# Editing a minibinder against a DUF3775 domain-containing protein

The target was a bacterial DUF3775 domain-containing protein.

Target sequence: MENMIELSKKTSDKIKLLFGNDEKQEVEDLLKIECGDNIPFCENRDQYGMERIRFAVLKLSEGNIGKLVEAIELAQIDWRDLLVAAGFGDDVEAHNKWKP

Starting binder sequence: MTYEEALSFVEDLLKNPTDGDEAYEKIKARKDDFNEFLQENFPNAKDLLKASRESGKIKFLRPPSGGASVSLEEAREILRSFRKLLEAVKKLQ

A model of the two together, with the target as the first chain:
Amino acid sequence: MENMIELSKKTSDKIKLLFGNDEKQEVEDLLKIECGDNIPFCENRDQYGMERIRFAVLKLSEGNIGKLVEAIELAQIDWRDLLVAAGFGDDVEAHNKWKP
Amino acid sequence: MTYEEALSFVEDLLKNPTDGDEAYEKIKARKDDFNEFLQENFPNAKDLLKASRESGKIKFLRPPSGGASVSLEEAREILRSFRKLLEAVKKLQ
């Protein structure tokens, strides 16, 4: 319907590693709807920046839906704090090095 | 965490004067218990996100940044918001 920012293959692969088969679709939908173009992310509305934010959310979730929701909420309020909390704040490449 | 435990915790903090940072640390210590309560009452992740926002929970569960303090009034507002959520949950039961 709207121009949602699609999940990258790397993001989808991380979801498969972190969440059970019965949770994957819900997590994917939640990231597209709630962790997408609605993030106050003016300078980094590119696909690279969105992947970085979504990786931070996934890392903080630790594979748990409740923690995922907390991380998404933080992304919506203060995406820079989110990145710092995930350990991605000082290095624009750090999320590429993170292994679940 | 049961409904009764959550309500008792919230009401005790509202009744007994403390500073915002102390209130924050007490709520932070119960972070997993609150998450469990919300997940039990809102099993759909979209509804869980909405409930989490309405409870004000995120303000107490993220790390403080830049040395910022939580004021007592901020802590009390969030506790009142969480109490409203508990009252709404009770009405659905």

All structures and outcomes below were computed, and none was checked by experiment.

## The binder's helices and loop position 62

It was I78->R that was evaluated first, and the mutant was predicted to bind more loosely than the running best, then the starting design. The edit put a charged side chain in place of a hydrophobic one in binder helix 4. Neither design could be placed reliably on the target, so no contact explained the decline. I78 was retained.

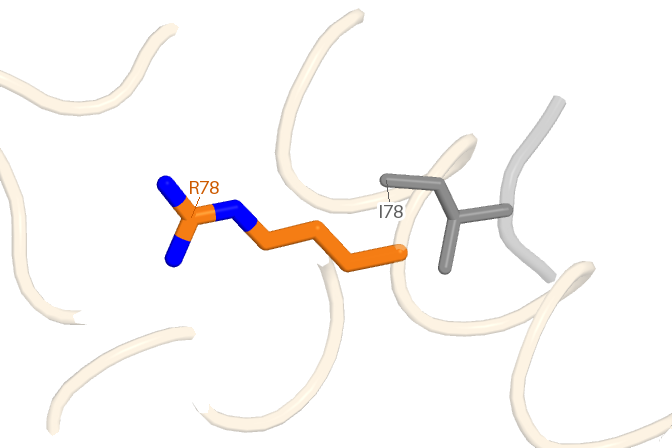
Binder edit I78->R, with the old side chain gray and the new one orange; target residues, blue in these close-ups, are too distant to appear. In every panel, a dashed line is a polar contact in that particular model; only those that persist from model to model count as bonds in the text.

The model suggested that K46->R/S52->T/R62->K left affinity about where it was. All three edits were conservative: two exchanged positive side chains, in binder helix 3 and the following loop, and one kept a hydroxyl in helix 3. With the binding position still uncertain, the result said little about what these sites needed. The edits were not kept.

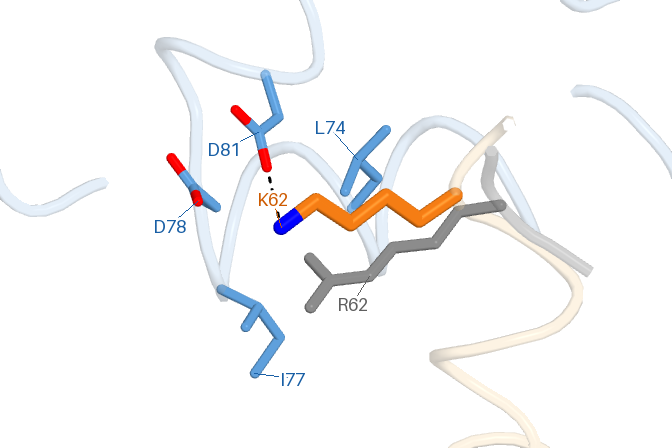
Binder edit R62->K with target L74, I77, D78 and D81.

For D32->N/L49->T/S52->M, the predicted binding outlook was negative. The edits removed a charge from binder helix 2 and, in helix 3, shortened a leucine and replaced a hydroxyl with a long nonpolar chain. No dependable arrangement emerged, and the decline could not be assigned to one edit. The starting design stayed.

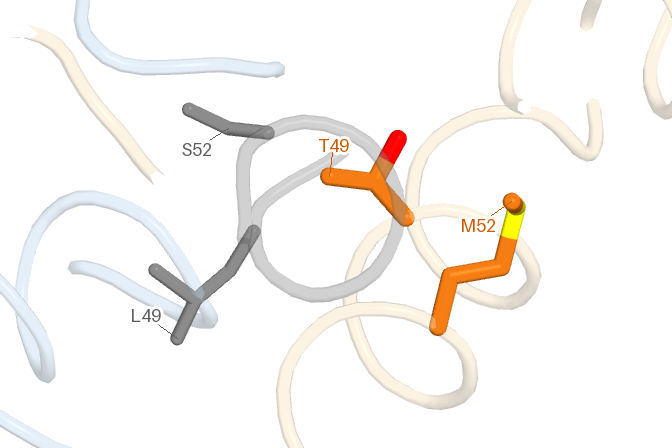
Binder edits L49->T/S52->M on superposed designs, with no target residue near enough to draw.

The L49->Y mutant was assessed, and the computed verdict was detrimental. A bulky aromatic ring with a polar tip may have suited this helix 3 site less well than leucine, but neither design offered trustworthy contacts to confirm that. L49 stayed.

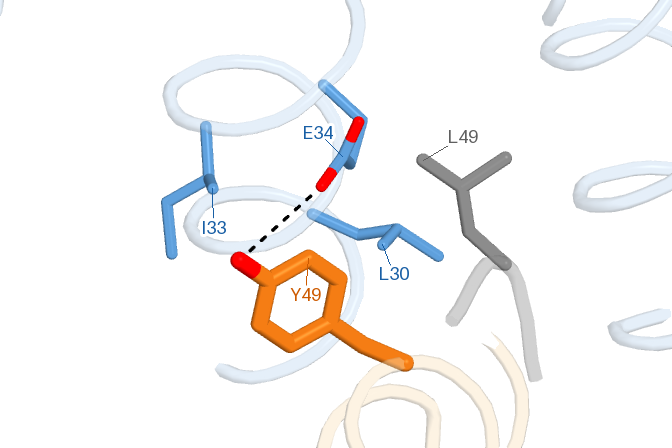
Binder edit L49->Y on superposed designs, with target L30, I33 and E34.

## The binder loop and its surroundings

With I58->V, the resulting binder was predicted to hold the target more tightly than the running best. A well-defined complex appeared for the first time, with V58, in the loop after binder helix 3, lying against target E73 and I77. Valine is one carbon smaller than isoleucine but still branched and hydrophobic, which suits the nonpolar surface of I77. The smaller size may have let the loop settle, although the earlier structure was too uncertain for comparison. This mutant became the running best.

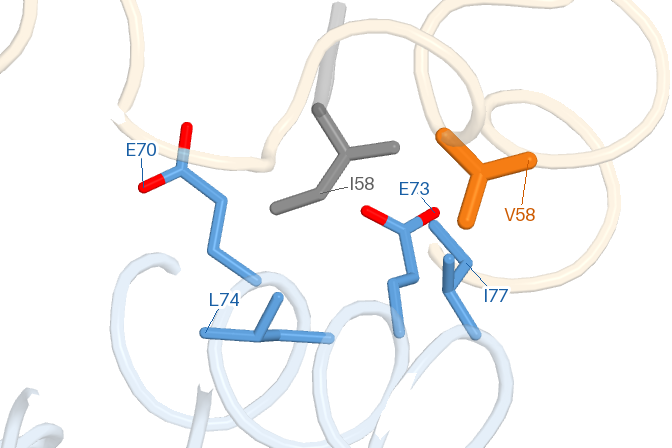
Binder edit I58->V with target E70, E73, L74 and I77.

The model suggested that N35->A/N41->S/K59->S raised affinity. In binder helix 2, N35 had hydrogen-bonded to target E70, whereas A35 rested against target G66 and K67. Binder position 41 made no lasting contact in either form. In the loop, K59 had not engaged the target consistently, but S59 hydrogen-bonded to both the backbone and the side chain of target E70 and lay against E73 and L74.

Elsewhere, binder K31 lost a salt bridge to target E70 and approached the like-charged target K67, while binder D32 neared the like-charged target E62. Binder A45 shifted its packing from target E26 to L30, and binder V58 left target E73. A short polar residue at 59 plausibly outweighed the less favorable charge pairings, but no edit was tested alone. All three were carried forward.

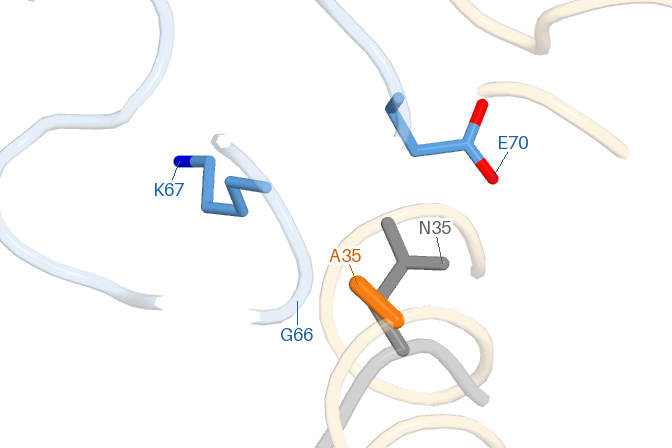
Binder edit N35->A with target G66, K67 and E70.

The computed binding outlook for D47->A was negative. This position in binder helix 3 had no persistent contact with the target before or after, so the interface did not explain the result. The aspartate may have mattered within the binder itself, and it was retained.

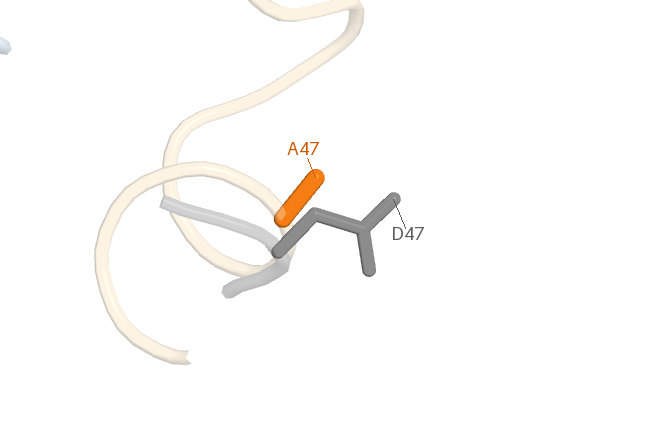
Binder edit D47->A, with no target residue near enough to draw.

L48->I/S59->G/F60->H was assessed, and the predicted effect was strongly detrimental. Binder L48 had packed against target V69, S59 had made its hydrogen bonds to target E70, and F60 had both leaned on E70 and bonded to it through the backbone. The mutant no longer docked convincingly. Glycine lacks the hydroxyl and makes a loop more flexible, histidine is more polar than phenylalanine, and isoleucine branches closer to the helix backbone than leucine. Any of these could have contributed, and none was kept.

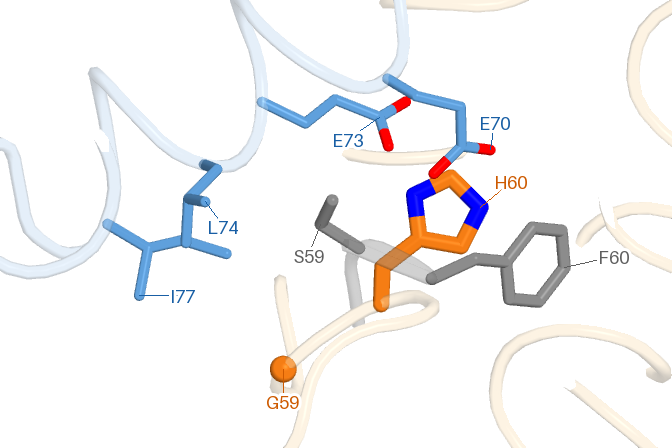
Binder edits S59->G/F60->H on superposed designs, with target E70, E73, L74 and I77.

When F60->K was evaluated, the mutant was predicted to be a looser binder than the running best. Lysine might seem a natural partner for target E70, yet K60 kept neither the packing nor the backbone hydrogen bond that F60 had made there. Binder K57 also lost its salt bridge to target E73, and binder A35 and K31 drew away from target K67. Since a backbone bond needs no particular side chain, its loss suggested that the phenyl ring had helped position the loop. F60 stayed.

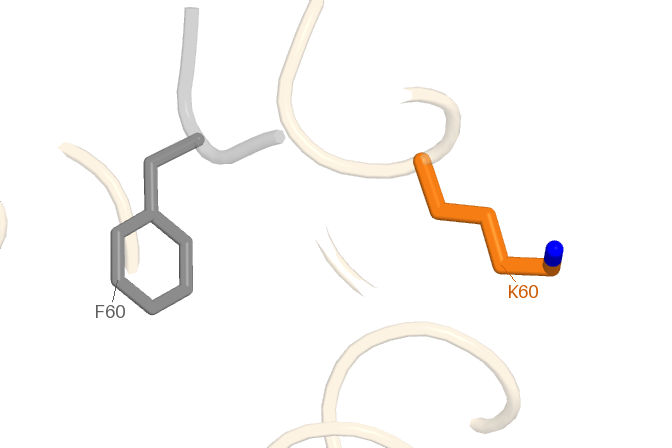
Binder edit F60->K on superposed designs, with no target residue near enough to draw.

The model suggested that K57->E lowered affinity. From the binder loop, K57 had formed salt bridges with target E70 and E73, whereas E57 only packed against target I77. Binder S59 lost its bond to the backbone of target E70, and the packing of binder D32 on target K67 and binder A45 on target L30 also disappeared. Reversing the charge probably turned attraction into repulsion beside the two glutamates and disturbed the wider fit. K57 stayed.

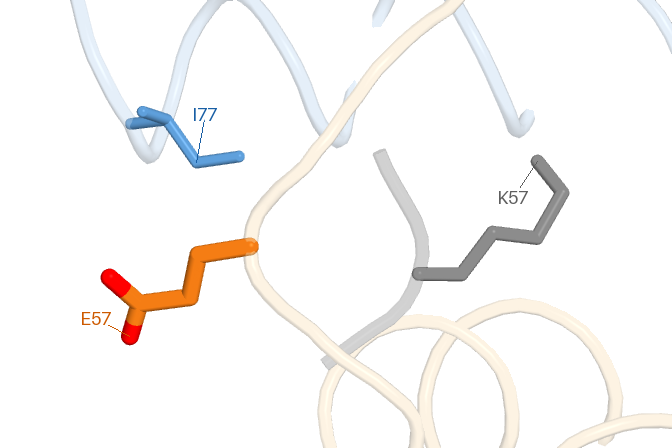
Binder edit K57->E on superposed designs, with target I77.

## The binder's helical face

For R53->V, the predicted binding outlook was strongly negative. R53, in binder helix 3, had formed a salt bridge with target E34, and the mutant had no reliable placement on the target. Valine has neither the reach nor the charge for that pairing, and it is also less favorable in a helix. The edit was dropped.

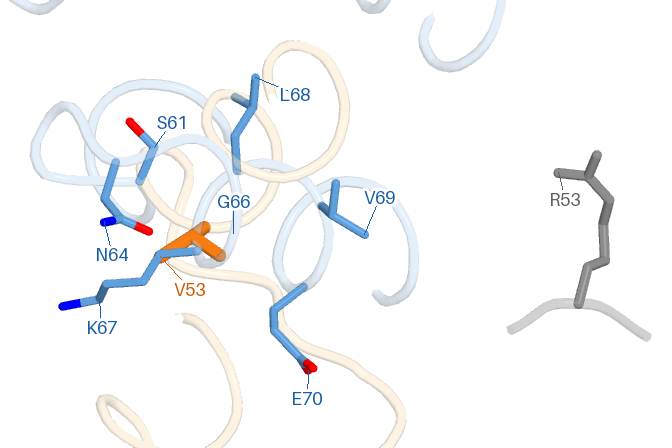
Binder edit R53->V on superposed designs, with target residues including G66, K67, V69 and E70.

The D32->E/Q39->Y/L49->Q mutant was assessed, and the computed verdict was severely detrimental. In binder helix 2, D32 had packed and formed a salt bridge with target K67 despite lying near target E62, and Q39 had rested on target I65. In helix 3, L49 had fitted among target L30, E34, V69 and I72. After the edits, the model found no convincing complex. A polar amide on that largely hydrophobic patch was a plausible cause, as was added bulk at 32 or 39, but their effects could not be separated. The running best was unchanged.

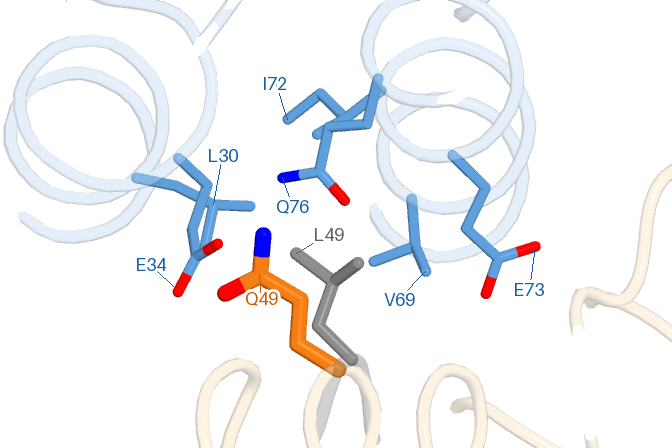
Binder edit L49->Q on superposed designs, with target L30, E34, V69, I72, E73 and Q76.

It was A45->G/L49->Y/R62->K that was evaluated next, and the mutant was predicted to bind far more loosely than the running best. Binder A45 had touched target L30 and made a backbone hydrogen bond to target E26, L49 had covered its hydrophobic patch, and R62 had lain against target L74. The binding position again became uncertain. Glycine removed a packing methyl group and may have weakened helix 3, while tyrosine may have crowded the patch. L49->Y had already fared worse alone, though in a poorly placed design, so it was only a suspect here. None of the edits was kept.

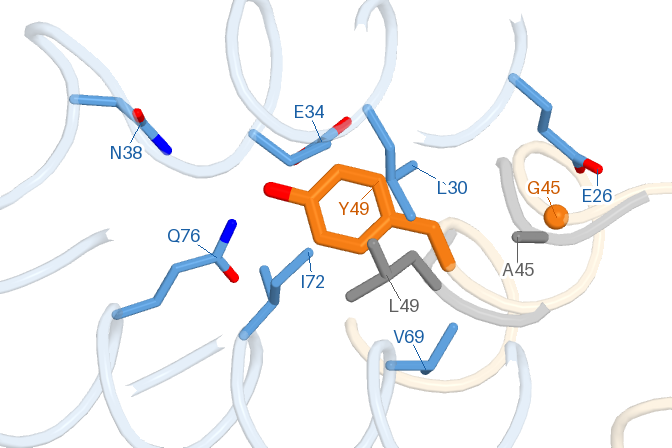
Binder edits A45->G/L49->Y on superposed designs, with target residues including E26, L30, E34, V69 and I72.

The model suggested that A45->D/S59->A/R62->Y left affinity much lower than before. Without a well-defined complex, the contacts of binder A45 with target E26 and L30, S59 with target E70, and R62 with target L74 could no longer be traced. Aspartate brought a negative charge toward E26, alanine removed the hydroxyl available to E70, and tyrosine replaced a flexible charged chain with a ring. Each was a possible cause, and all three were discarded.

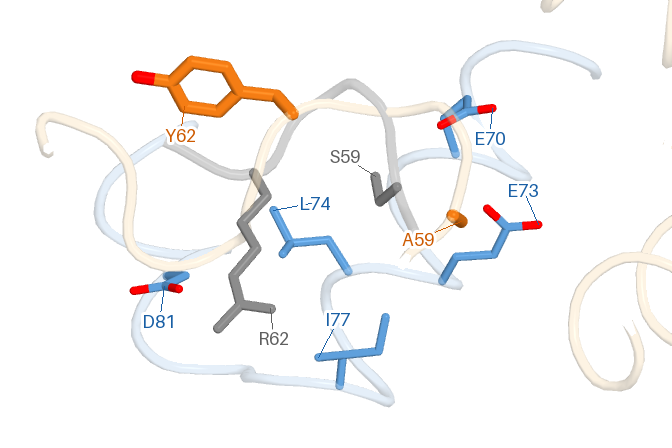
Binder edits S59->A/R62->Y on superposed designs, with target E70, E73, L74, I77 and D81.

The computed binding outlook for Q39->G was strongly positive. Q39, in binder helix 2, had rested on target I65, whereas G39 only grazed target G66. Binder A35 traded contact with target G66 for E70, binder V58 and R62 gained packing against target I77, and binder K31 moved away from the like-charged target K67. Binder L49 gave up its contact with target I72.

Glycine usually costs helix stability and offers little surface of its own, so the gain was probably indirect. Removing the side chain may have let the whole binder seat better, an interpretation compatible with the poor result for the mutant containing Q39->Y. G39 was carried forward.

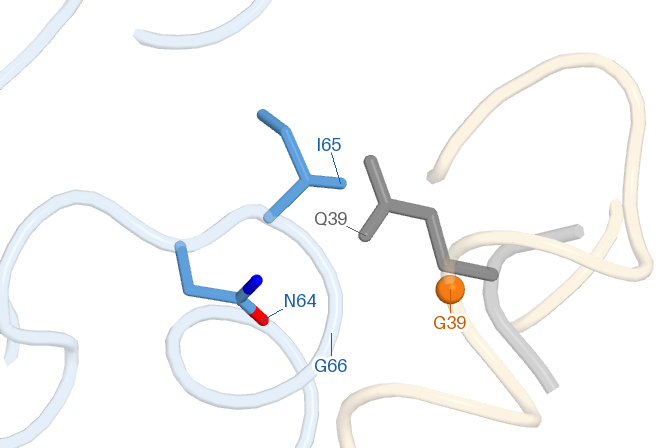
Binder edit Q39->G with target N64, I65 and G66.

L48->F was assessed, and the predicted effect was detrimental. Binder L48 had packed against target V69, and the larger ring reached target G66 as well. However, binder S59 lost both hydrogen bonds to target E70, and binder V58 lost contact with target I77. Extra bulk in helix 3 seemed to have displaced the loop, costing more than the added contact gained. L48 stayed.

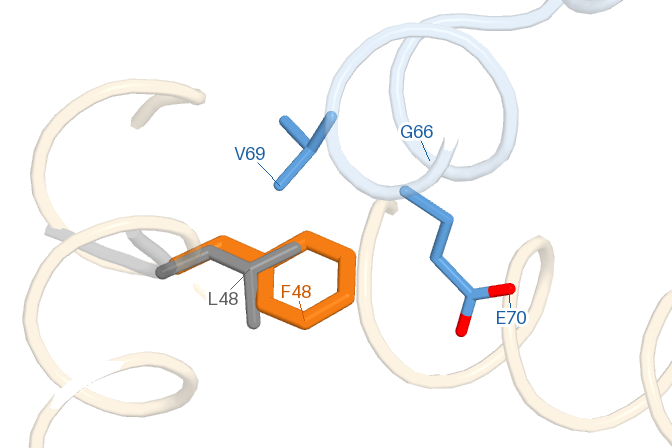
Binder edit L48->F with target G66, V69 and E70.

With R53->M, the resulting binder was predicted to be much looser than the running best. The salt bridge from binder R53 to target E34 was no longer possible, and the mutant could not be placed with confidence. Methionine is long, flexible and comfortable in helices, yet it fared poorly, as valine had. This pointed to arginine's charged group as the important feature, and R53 was retained.

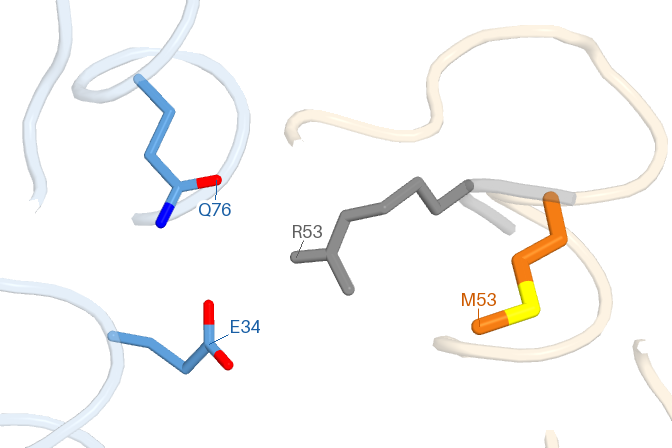
Binder edit R53->M with target E34 and Q76.

## The interface as a whole

The best design carried N35->A/Q39->G/N41->S/I58->V/K59->S. It was predicted to bind far better than the starting design, through a confidently modelled interface.

Final binder sequence: MTYEEALSFVEDLLKNPTDGDEAYEKIKARKDDFAEFLGESFPNAKDLLKASRESGKVSFLRPPSGGASVSLEEAREILRSFRKLLEAVKKLQ

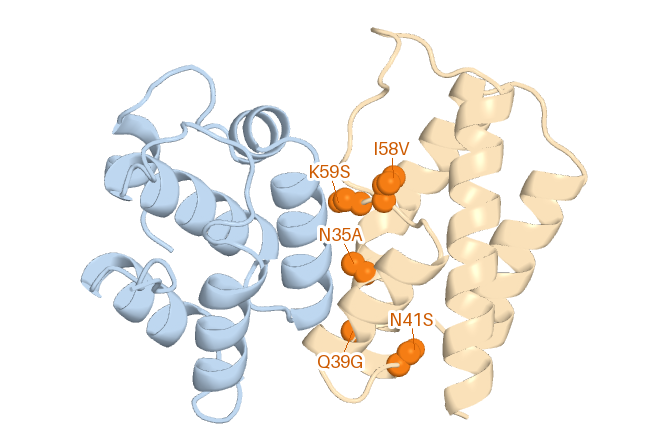
The whole final complex, with the target pale blue, the binder pale orange and the side chains that differ from the start as orange spheres.

The predictions favored positive side chains opposite the target's glutamates: binder R53 for target E34, and binder K57 for target E70 and E73. Binder D32 supplied the reverse pairing with target K67, and binder S52 hydrogen-bonded to target E73, although neither was edited alone.

In the binder loop, the predictions favored a compact hydrophobic V58 against target I77 and an aromatic F60 beside target E70. S59 hydrogen-bonded to E70, though it was only tested with other edits. Binder L61 extended the contact to target A71, R62 to target L74 and I77, and P63 to target D81.

On the binder helices, the favored design had leucines at 48 and 49 over target V69, with L49 also reaching target L30. Small residues filled the close approaches: A45 by target E26 and L30, A35 by target K67 and E70, and G39 by target G66. The predictions argued against large rings at binder positions 48 and 49, a long side chain at 39, a neutral residue at 53, an acid at 57 and lysine at 60. They also favored keeping binder D47 and I78, for reasons the contacts did not reveal.